The target was a DUF3006 domain-containing protein from Thermocladium.

Target sequence: MDMDEEVPYKRLIELVNADPAYSMVEDGIRVEIIFNPPSRGEAMGVGEDEEERPVLRIVGERRGDVVVLREAWVEDAMGERRRMDLSELELWIQSLTNR

Starting nanobody, numbered sequentially along the chain: QVQLQESGGGLVQAGGSLRLSCAASGSTLSNYAVGWYRQAPGKEREFVAGINSGGLTGYADSVKGRFTISRDNAKNTVYLQMNSLKPEDTAVYYCAVSESGGGLFGSGGSAFVDYWGQGTQVTVSS

Modelled complex:
């Protein structure tokens, strides 16, 4: 599926500043949002030498006050990528747009 | 930490209805995206329905018009109303919560679920 979605640039900046699982790389109009959640660990001090969680990479283009999303990829610890359909981000996009 | 308890599964004839519940303790579900996934024998776990913190819902194409996800904030519970059930809906259904992900939909999003329920079996007989 090849749908373009938009998110407010300011909201992305707020997200990255508020949540260390997110980072953003900008190069010209190209924007890459990277979601790399920490490995799960339990509060009982159970350290997880657990497998790396995959990384979500969302590629978009800055158009003024918004970023137009173009692609999304899930990348495993071995560097293998698979395409994530932008329709799968619909609720995530809404959470950013709705404040 | 969030603890999820699912209920409402069972055996039902085709054309029937079930309502699944996902109750949480240890945190307030209304702050998170909550979803339902299902897994049939020999198949990958697939997204069914999700509701984000703002109340927007999303559905897999295979269940649109038949299933409805909703939230009752007073009971800290998310529901999946399943109508017009088909044998193809037979699966283990899992409640899922994402703290940082902001939404649970699609098979790709399952990698970012923070908490899963234990699952509840739904069996639809012909």

None of these binders was made or assayed, so every structure and binding effect is a prediction.

## Design 1: Asp114Tyr

Asp114, in the binder's CDR3, formed a salt bridge with target Arg53. Replacing it with tyrosine was predicted to be helpful, and this design became the current lead. Tyr114 lay against target Arg40, Ala43, Met44 and Arg53, hydrogen-bonded to the Pro38 backbone, and used its own backbone to bond to Arg40. The binder shifted, bringing its Tyr32 onto target Ala43 and Met44. A ring covering this patch probably offered more than the charge pair had.

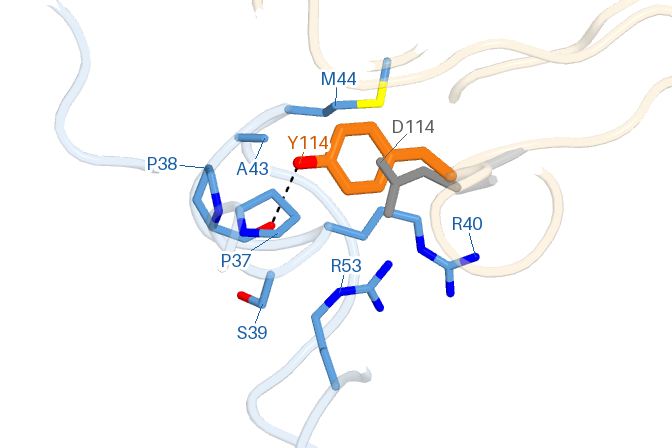
Asp114Tyr with the old binder laid onto the new pose, showing the old side chain in gray, the new one in orange, and target residues including Pro38, Arg40 and Met44 in blue. In every panel, a dashed line is a polar contact in that particular model; only those that persist from model to model count as bonds in the text.

## Design 2: Gly101Trp+Tyr114Phe

In CDR3, the Gly101 backbone bonded to target Tyr22, while Tyr114 made the contacts just described. Changing both was predicted to be very harmful, and no reliable binding pose emerged. Tryptophan may have crowded the loop, and phenylalanine lacks the hydroxyl that reached target Pro38, but the effects could not be separated.

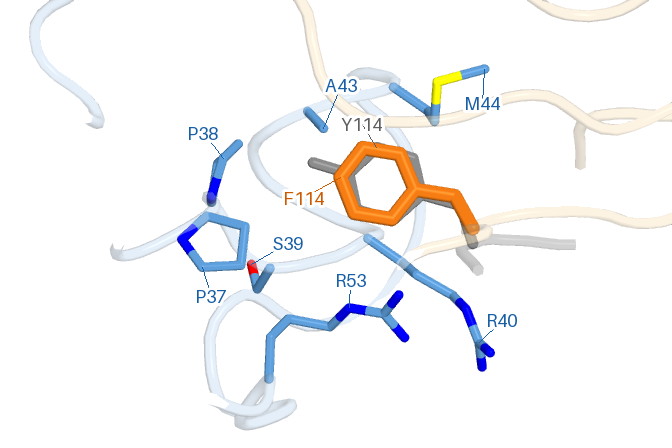
Tyr114Phe beside target Pro38, Arg40, Met44 and Arg53.

## Design 3: Leu104Ile

Leu104 of CDR3 rested on target Leu91. Its isomer isoleucine was predicted to be very helpful and joined Tyr114 in the current lead. The pose shifted, and Ile104 sat among target Phe35, Met84, Leu89 and Trp92. Binder Gly103 gained a backbone-to-backbone hydrogen bond with target Trp92, and binder Ser100 reached target Tyr22 and Phe35. Branching nearer the backbone probably favored a loop shape that fitted this hydrophobic cluster.

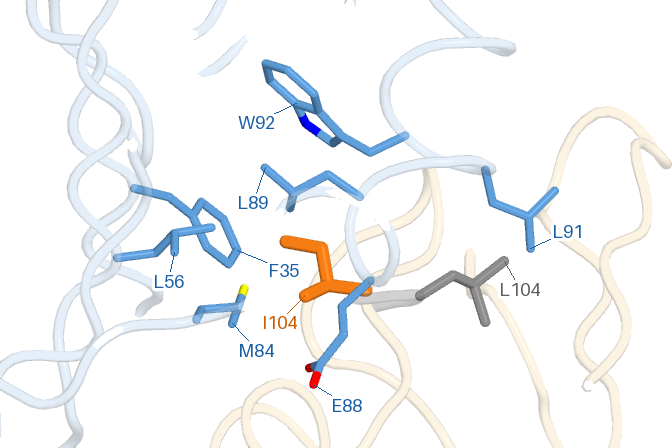
Leu104Ile among target Phe35, Met84, Leu89, Leu91 and Trp92.

## Design 4: Gly106Ala+Val113Pro

Within CDR3, Gly106 grazed target Glu88, and Val113 had no consistent partner. Together the substitutions were predicted to be severely harmful, leaving no credible pose. Both restrict the backbone, and proline also removes an amide hydrogen, so either might have distorted the loop.

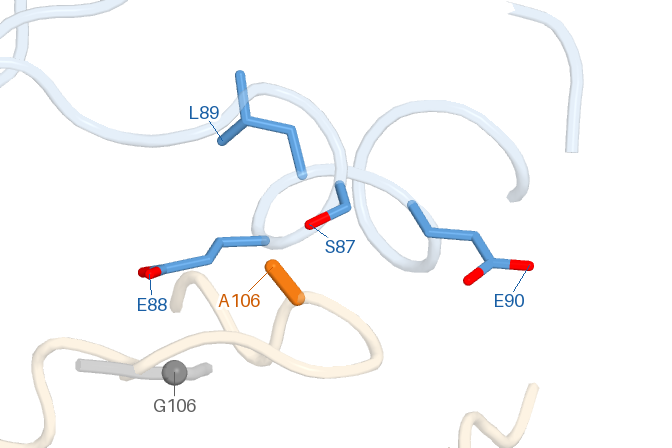
Gly106Ala laid onto the earlier pose, near target Ser87, Glu88 and Leu89.

## Design 5: Ser107Lys

CDR3 residue Ser107 hydrogen-bonded to target Glu88 through its backbone. Lysine was predicted to be harmless but brought no gain, so it was not kept. The backbone bond survived, and no salt bridge appeared. Placing a positive charge near an acidic residue was apparently not enough to pair them.

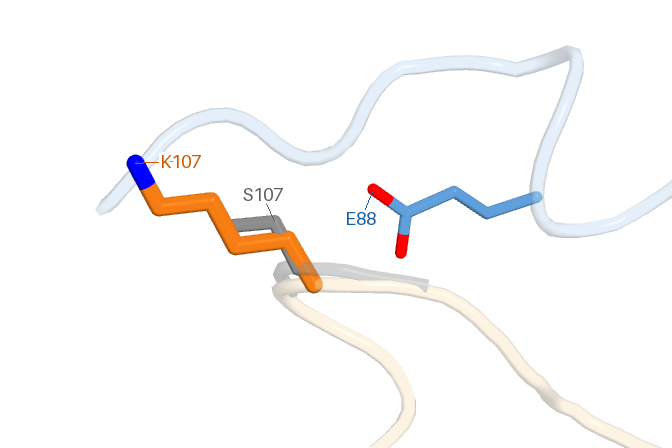
Ser107Lys next to target Glu88.

## Design 6: Ser100Arg

Ser100 in CDR3 bonded to target Tyr22 and leaned on Phe35. The prediction for arginine was harmful. Arg100 only brushed target Asp19, while binder Glu99 came off target Pro37 and binder Ile104 off target Phe35. The long side chain probably did not fit where serine had, and disturbed its neighbors.

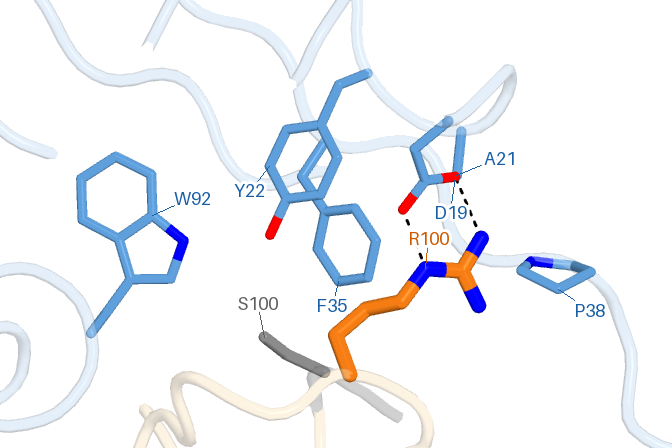
Ser100Arg with target Asp19, Tyr22 and Phe35.

## Design 7: Gly58Asp

Gly58, in CDR2, made only glancing contact with target Leu91. Aspartate here was predicted to be very harmful, and the binder could not be placed with confidence. A negative charge near target Leu91 and Glu90 may have been unfavorable, or there may have been no room for a side chain.

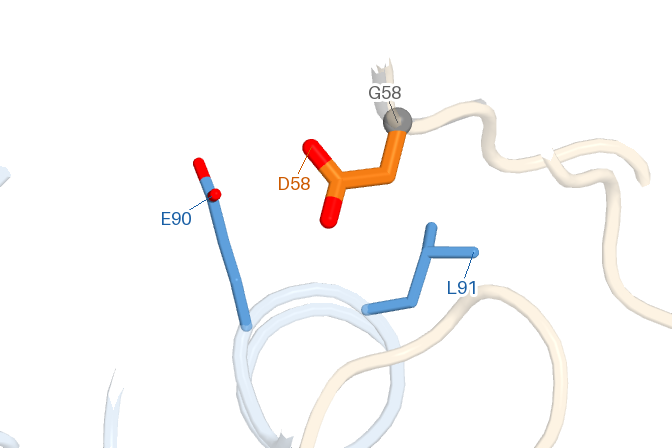
Gly58Asp laid onto the earlier pose, beside target Glu90 and Leu91.

## Design 8: Gly102Leu+Ser107Lys

Gly102 of CDR3 skimmed target Leu91, Trp92 and Ser95, and binder Ser107 held its backbone bond to target Glu88. The pair was predicted to be harmless, with no advantage, and the current lead stood. Leu102 packed against target Trp92, Ser95 and Leu96, and Lys107 kept the backbone bond. Binder Asn52 gained a bond to target Ser95, but binder Gly103 lost its bond to Trp92, which may have cancelled the gains.

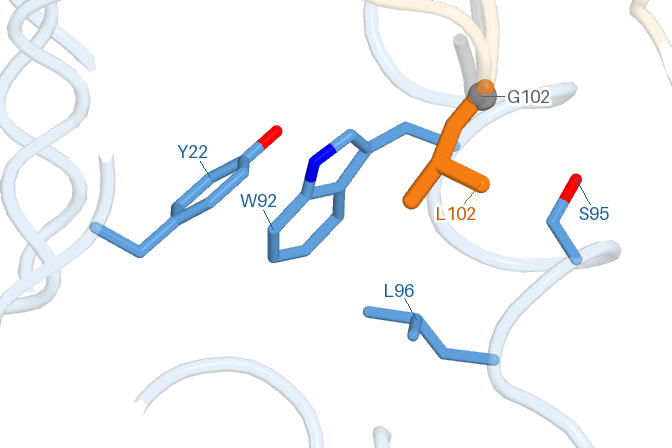
Gly102Leu near target Trp92, Ser95 and Leu96.

## Design 9: Tyr114Asp

In the current lead, binder Tyr114 rested against target Arg40. Returning it to aspartate was predicted to be strongly harmful. The salt bridge with target Arg53 came back, but binder Glu99 left target Phe35 and Pro37, and binder Ser100 lost its bond to target Tyr22. This supported the inference that tyrosine helped seat the surrounding loop.

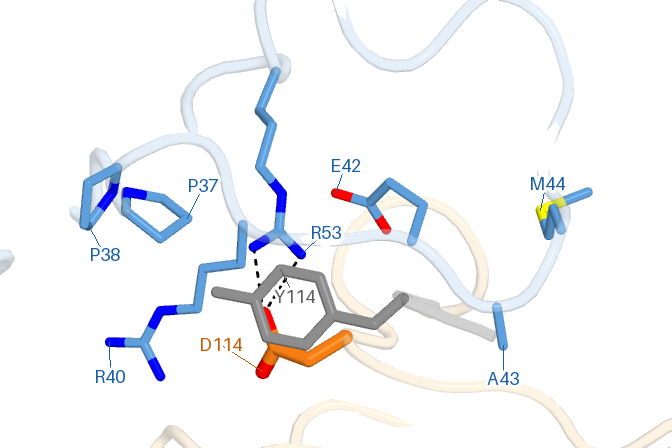
Tyr114Asp with target Arg40, Met44 and Arg53.

## Design 10: Ile51Val

Ile51 in CDR2 lay just within reach of target Leu91. Shortening it to valine was predicted to be harmless and made no real difference, so isoleucine stayed. Val51 kept the same marginal contact, suggesting that the missing carbon had contributed little.

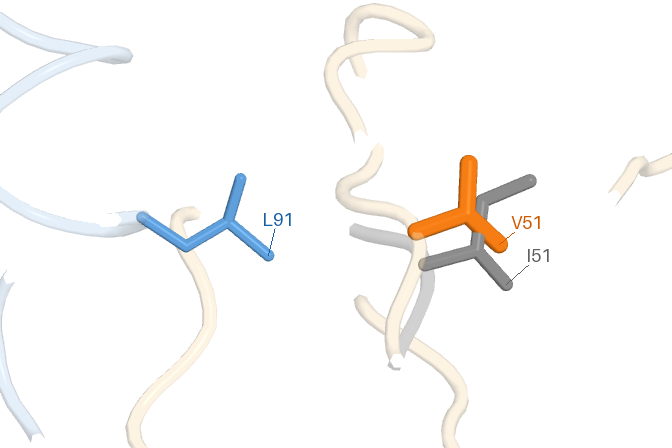
Ile51Val near target Leu91.

## Design 11: Gly102His+Gly108Leu

Of these CDR3 glycines, Gly102 lightly touched target Leu91, Trp92 and Ser95, and Gly108 made a backbone bond to target Glu88. Replacing both was predicted to be helpful, and both substitutions entered the current lead.

His102 packed against target Leu15, Trp92 and Ser95 and hydrogen-bonded to Ser95. Leu108 kept the Glu88 bond while reaching target Val74, Arg82 and Met84. Binder Phe105 gained a backbone bond with target Glu88, although binder Ile104 gave up Met84. The new side chains probably filled unused space without costing backbone bonds, but neither was tried alone.

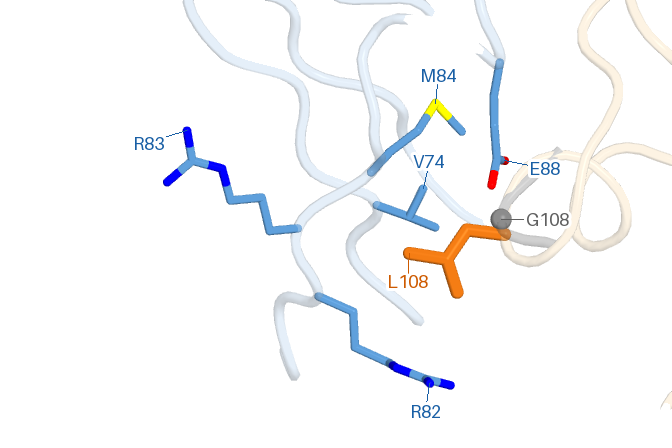
Gly108Leu among target Val74, Arg82, Met84 and Glu88.

## Design 12: Glu99Ser

Glu99 of CDR3 lay on target Pro37 and formed a salt bridge with Arg53. Serine was predicted to be very harmful. It scarcely reached target Phe35 and Pro37, and the binder's Leu56, Ser100 and His102 each lost packing. Glutamate's length and charge had likely anchored this end of the loop.

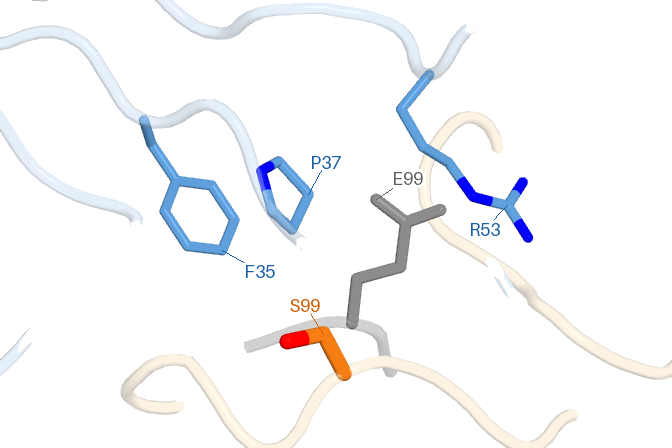
Glu99Ser with target Phe35, Pro37 and Arg53.

## Design 13: Glu99Met+Gly103Trp

This design changed binder Glu99, the partner of target Pro37 and Arg53, along with binder Gly103, whose backbone bonded to that of target Trp92. The predicted effect was very harmful. Met99 still met Pro37 but could not form the salt bridge, and Trp103 only grazed target Leu91 and Ser95. Binder Ile104 also left target Phe35. The lost charge, the added bulk or both could have been responsible.

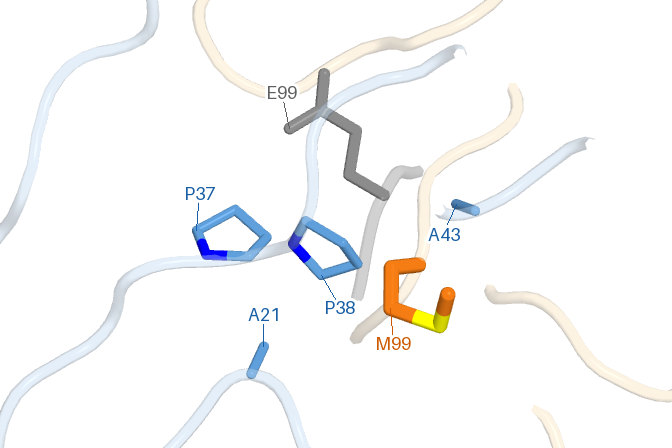
Glu99Met near target Pro37 and Pro38, with the old binder laid onto the new pose.

## Design 14: Ser107Gly+Ala111Gly

Both CDR3 residues bonded through their backbones, Ser107 to target Glu88 and Ala111 to target Arg53. Making them glycines was predicted to be severely harmful, with no dependable pose. Glycine can make the same bonds, so the contacts alone did not explain this. An already glycine-rich loop may have become too flexible.

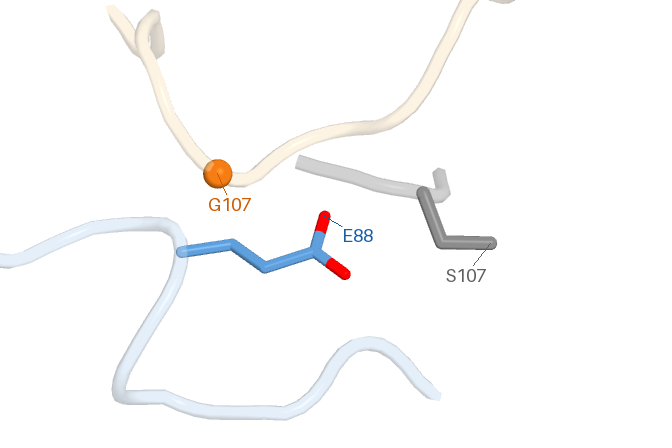
Ser107Gly laid onto the earlier pose, beside target Glu88.

## Design 15: Ile104Asn+Leu108Met

Binder Ile104 nestled against target Phe35, Leu89 and Trp92, while binder Leu108 covered target Val74, Arg82 and Met84 and bonded to Glu88. This combination was predicted to be very harmful. Asn104 kept only a faint contact with Phe35, and Met108 moved into the site that isoleucine had filled. Binder Glu99 also lost its salt bridge. A polar amide probably suited the hydrophobic cluster poorly, though methionine may have contributed to the rearrangement.

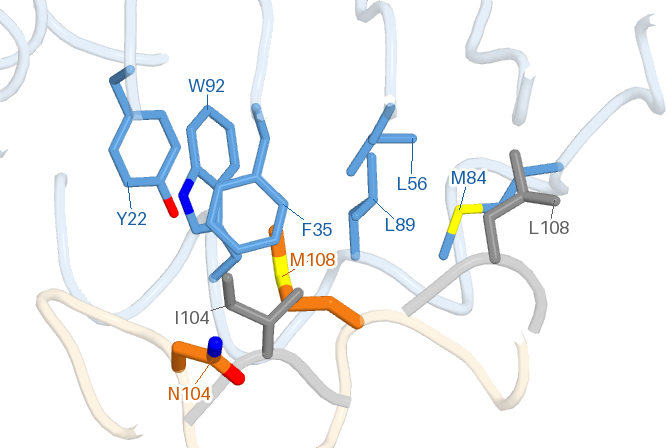
Ile104Asn+Leu108Met near target Phe35, Leu89 and Trp92, with the old binder laid onto the new pose.

## Design 16: Leu56Asn

The binder's Leu56, in CDR2, lay across target Gln94, Ser95 and Asn98. Asparagine was predicted to be harmless, roughly matching the current lead without replacing it. Asn56 retained Gln94, and binder Asn52 gained a bond to the target Leu91 backbone, while binder Ser100 and Tyr115 lost some packing. This polar stretch of the target apparently did not require a hydrophobic partner.

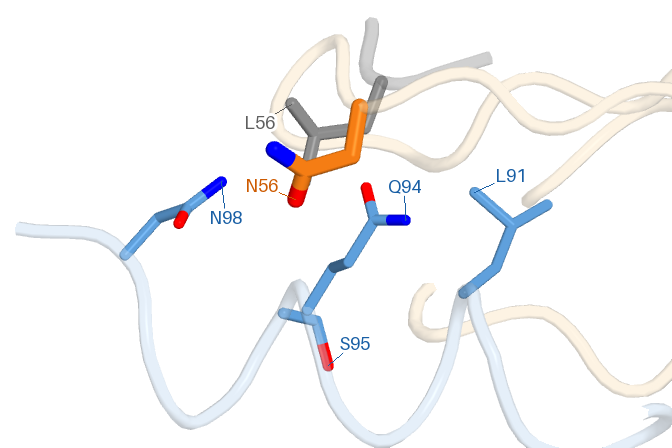
Leu56Asn with target Gln94, Ser95 and Asn98.

## Design 17: Asn52Asp

Asn52 of CDR2 only brushed target Leu91 and Ser95. Aspartate, despite its similar shape, was predicted to be very harmful. Asp52 found no stable contact. Some contacts formed elsewhere, but the binder lost its Glu99 salt bridge, its Leu56 contact with target Gln94 and its Ser100 contact with target Phe35. An unpaired charge at the interface was a plausible cause, though the local contacts did not establish it.

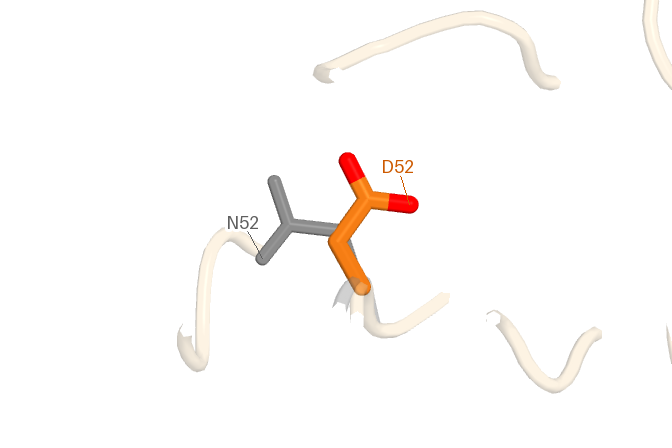
Asn52Asp with the old binder laid onto the new pose and no target residue close enough to draw.

## Design 18: Ser107Thr

Binder Ser107 still made its backbone bond to target Glu88. Threonine was predicted to be highly harmful. It lost that bond and rested on target Leu91 instead. Since lysine had been tolerated in an earlier lead, branching next to the backbone was a likelier problem than size.

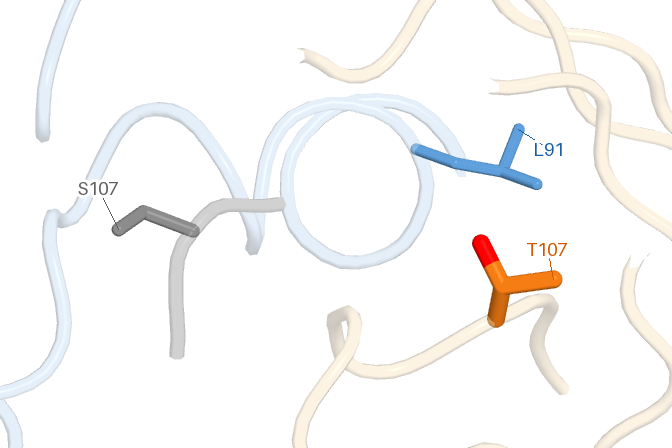
Ser107Thr near target Leu91, with the old binder laid onto the new pose.

## Design 19: Phe105Asp

Phe105 in CDR3 lay on target Leu91 and shared a backbone hydrogen bond with target Glu88. Introducing aspartate was predicted to be very harmful. The pose shifted, Asp105 merely skimmed target Ser95, and binder Glu99, Ser100 and His102 lost packing, although other contacts formed. A small charged group was probably a poor replacement for a ring against leucine, especially near acidic Glu88.

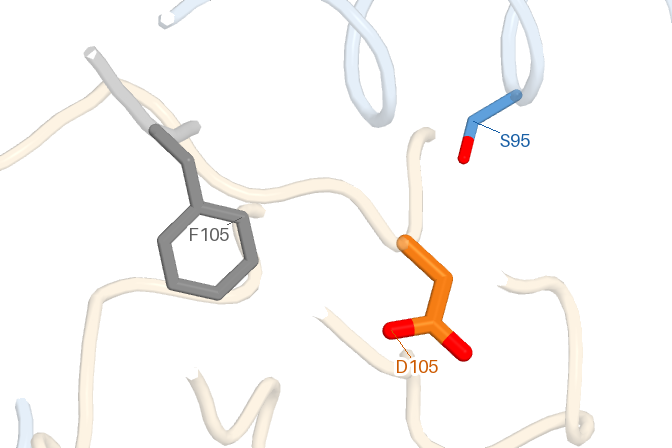
Phe105Asp near target Ser95, with the old binder laid onto the new pose.

## What the predictions favored

The best overall was design 11, carrying Gly102His+Leu104Ile+Gly108Leu+Asp114Tyr. It was predicted to bind far better than the starting nanobody, with moderate confidence in the modelled interface.

Final sequence: QVQLQESGGGLVQAGGSLRLSCAASGSTLSNYAVGWYRQAPGKEREFVAGINSGGLTGYADSVKGRFTISRDNAKNTVYLQMNSLKPEDTAVYYCAVSESGHGIFGSLGSAFVYYWGQGTQVTVSS

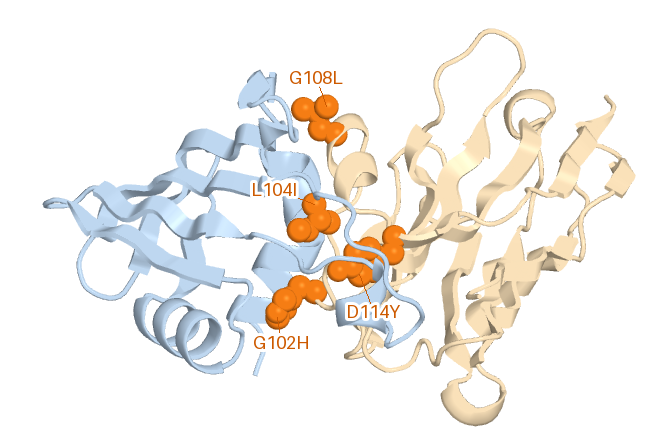
The final complex, with the target in pale blue, the binder in pale orange and the substituted side chains as orange spheres.

CDR3 carried most of the interface, and the predictions favored hydrophobic side chains at its center. Binder Ile104 met target Phe35, Leu89 and Trp92, and binder Phe105 covered target Leu91. Binder Phe112, never varied, lay on target Phe35, Pro37, Pro54, Val55, Leu56 and Val74. The binder's His102 and Leu108, favored as a pair, extended this footprint toward target Leu15 and Arg82.

Around that center, the predictions favored tyrosine over aspartate at binder position 114, facing the target's Arg40 to Met44 helix, and glutamate at binder position 99 to pair with target Arg53. They also favored a small serine at binder position 100 and a loop that kept its backbone bonds to target Glu88, Trp92 and Arg53.

The binder changes to avoid were aspartate at 52, 58, 105 or 114, serine at 99, arginine at 100 and threonine at 107. Designs that added tryptophan, proline or more glycine to CDR3, or put asparagine at 104, also fared badly, although those substitutions were seen only in pairs. Val51, Asn56 and Lys107 were tolerated in the binder without predicted benefit.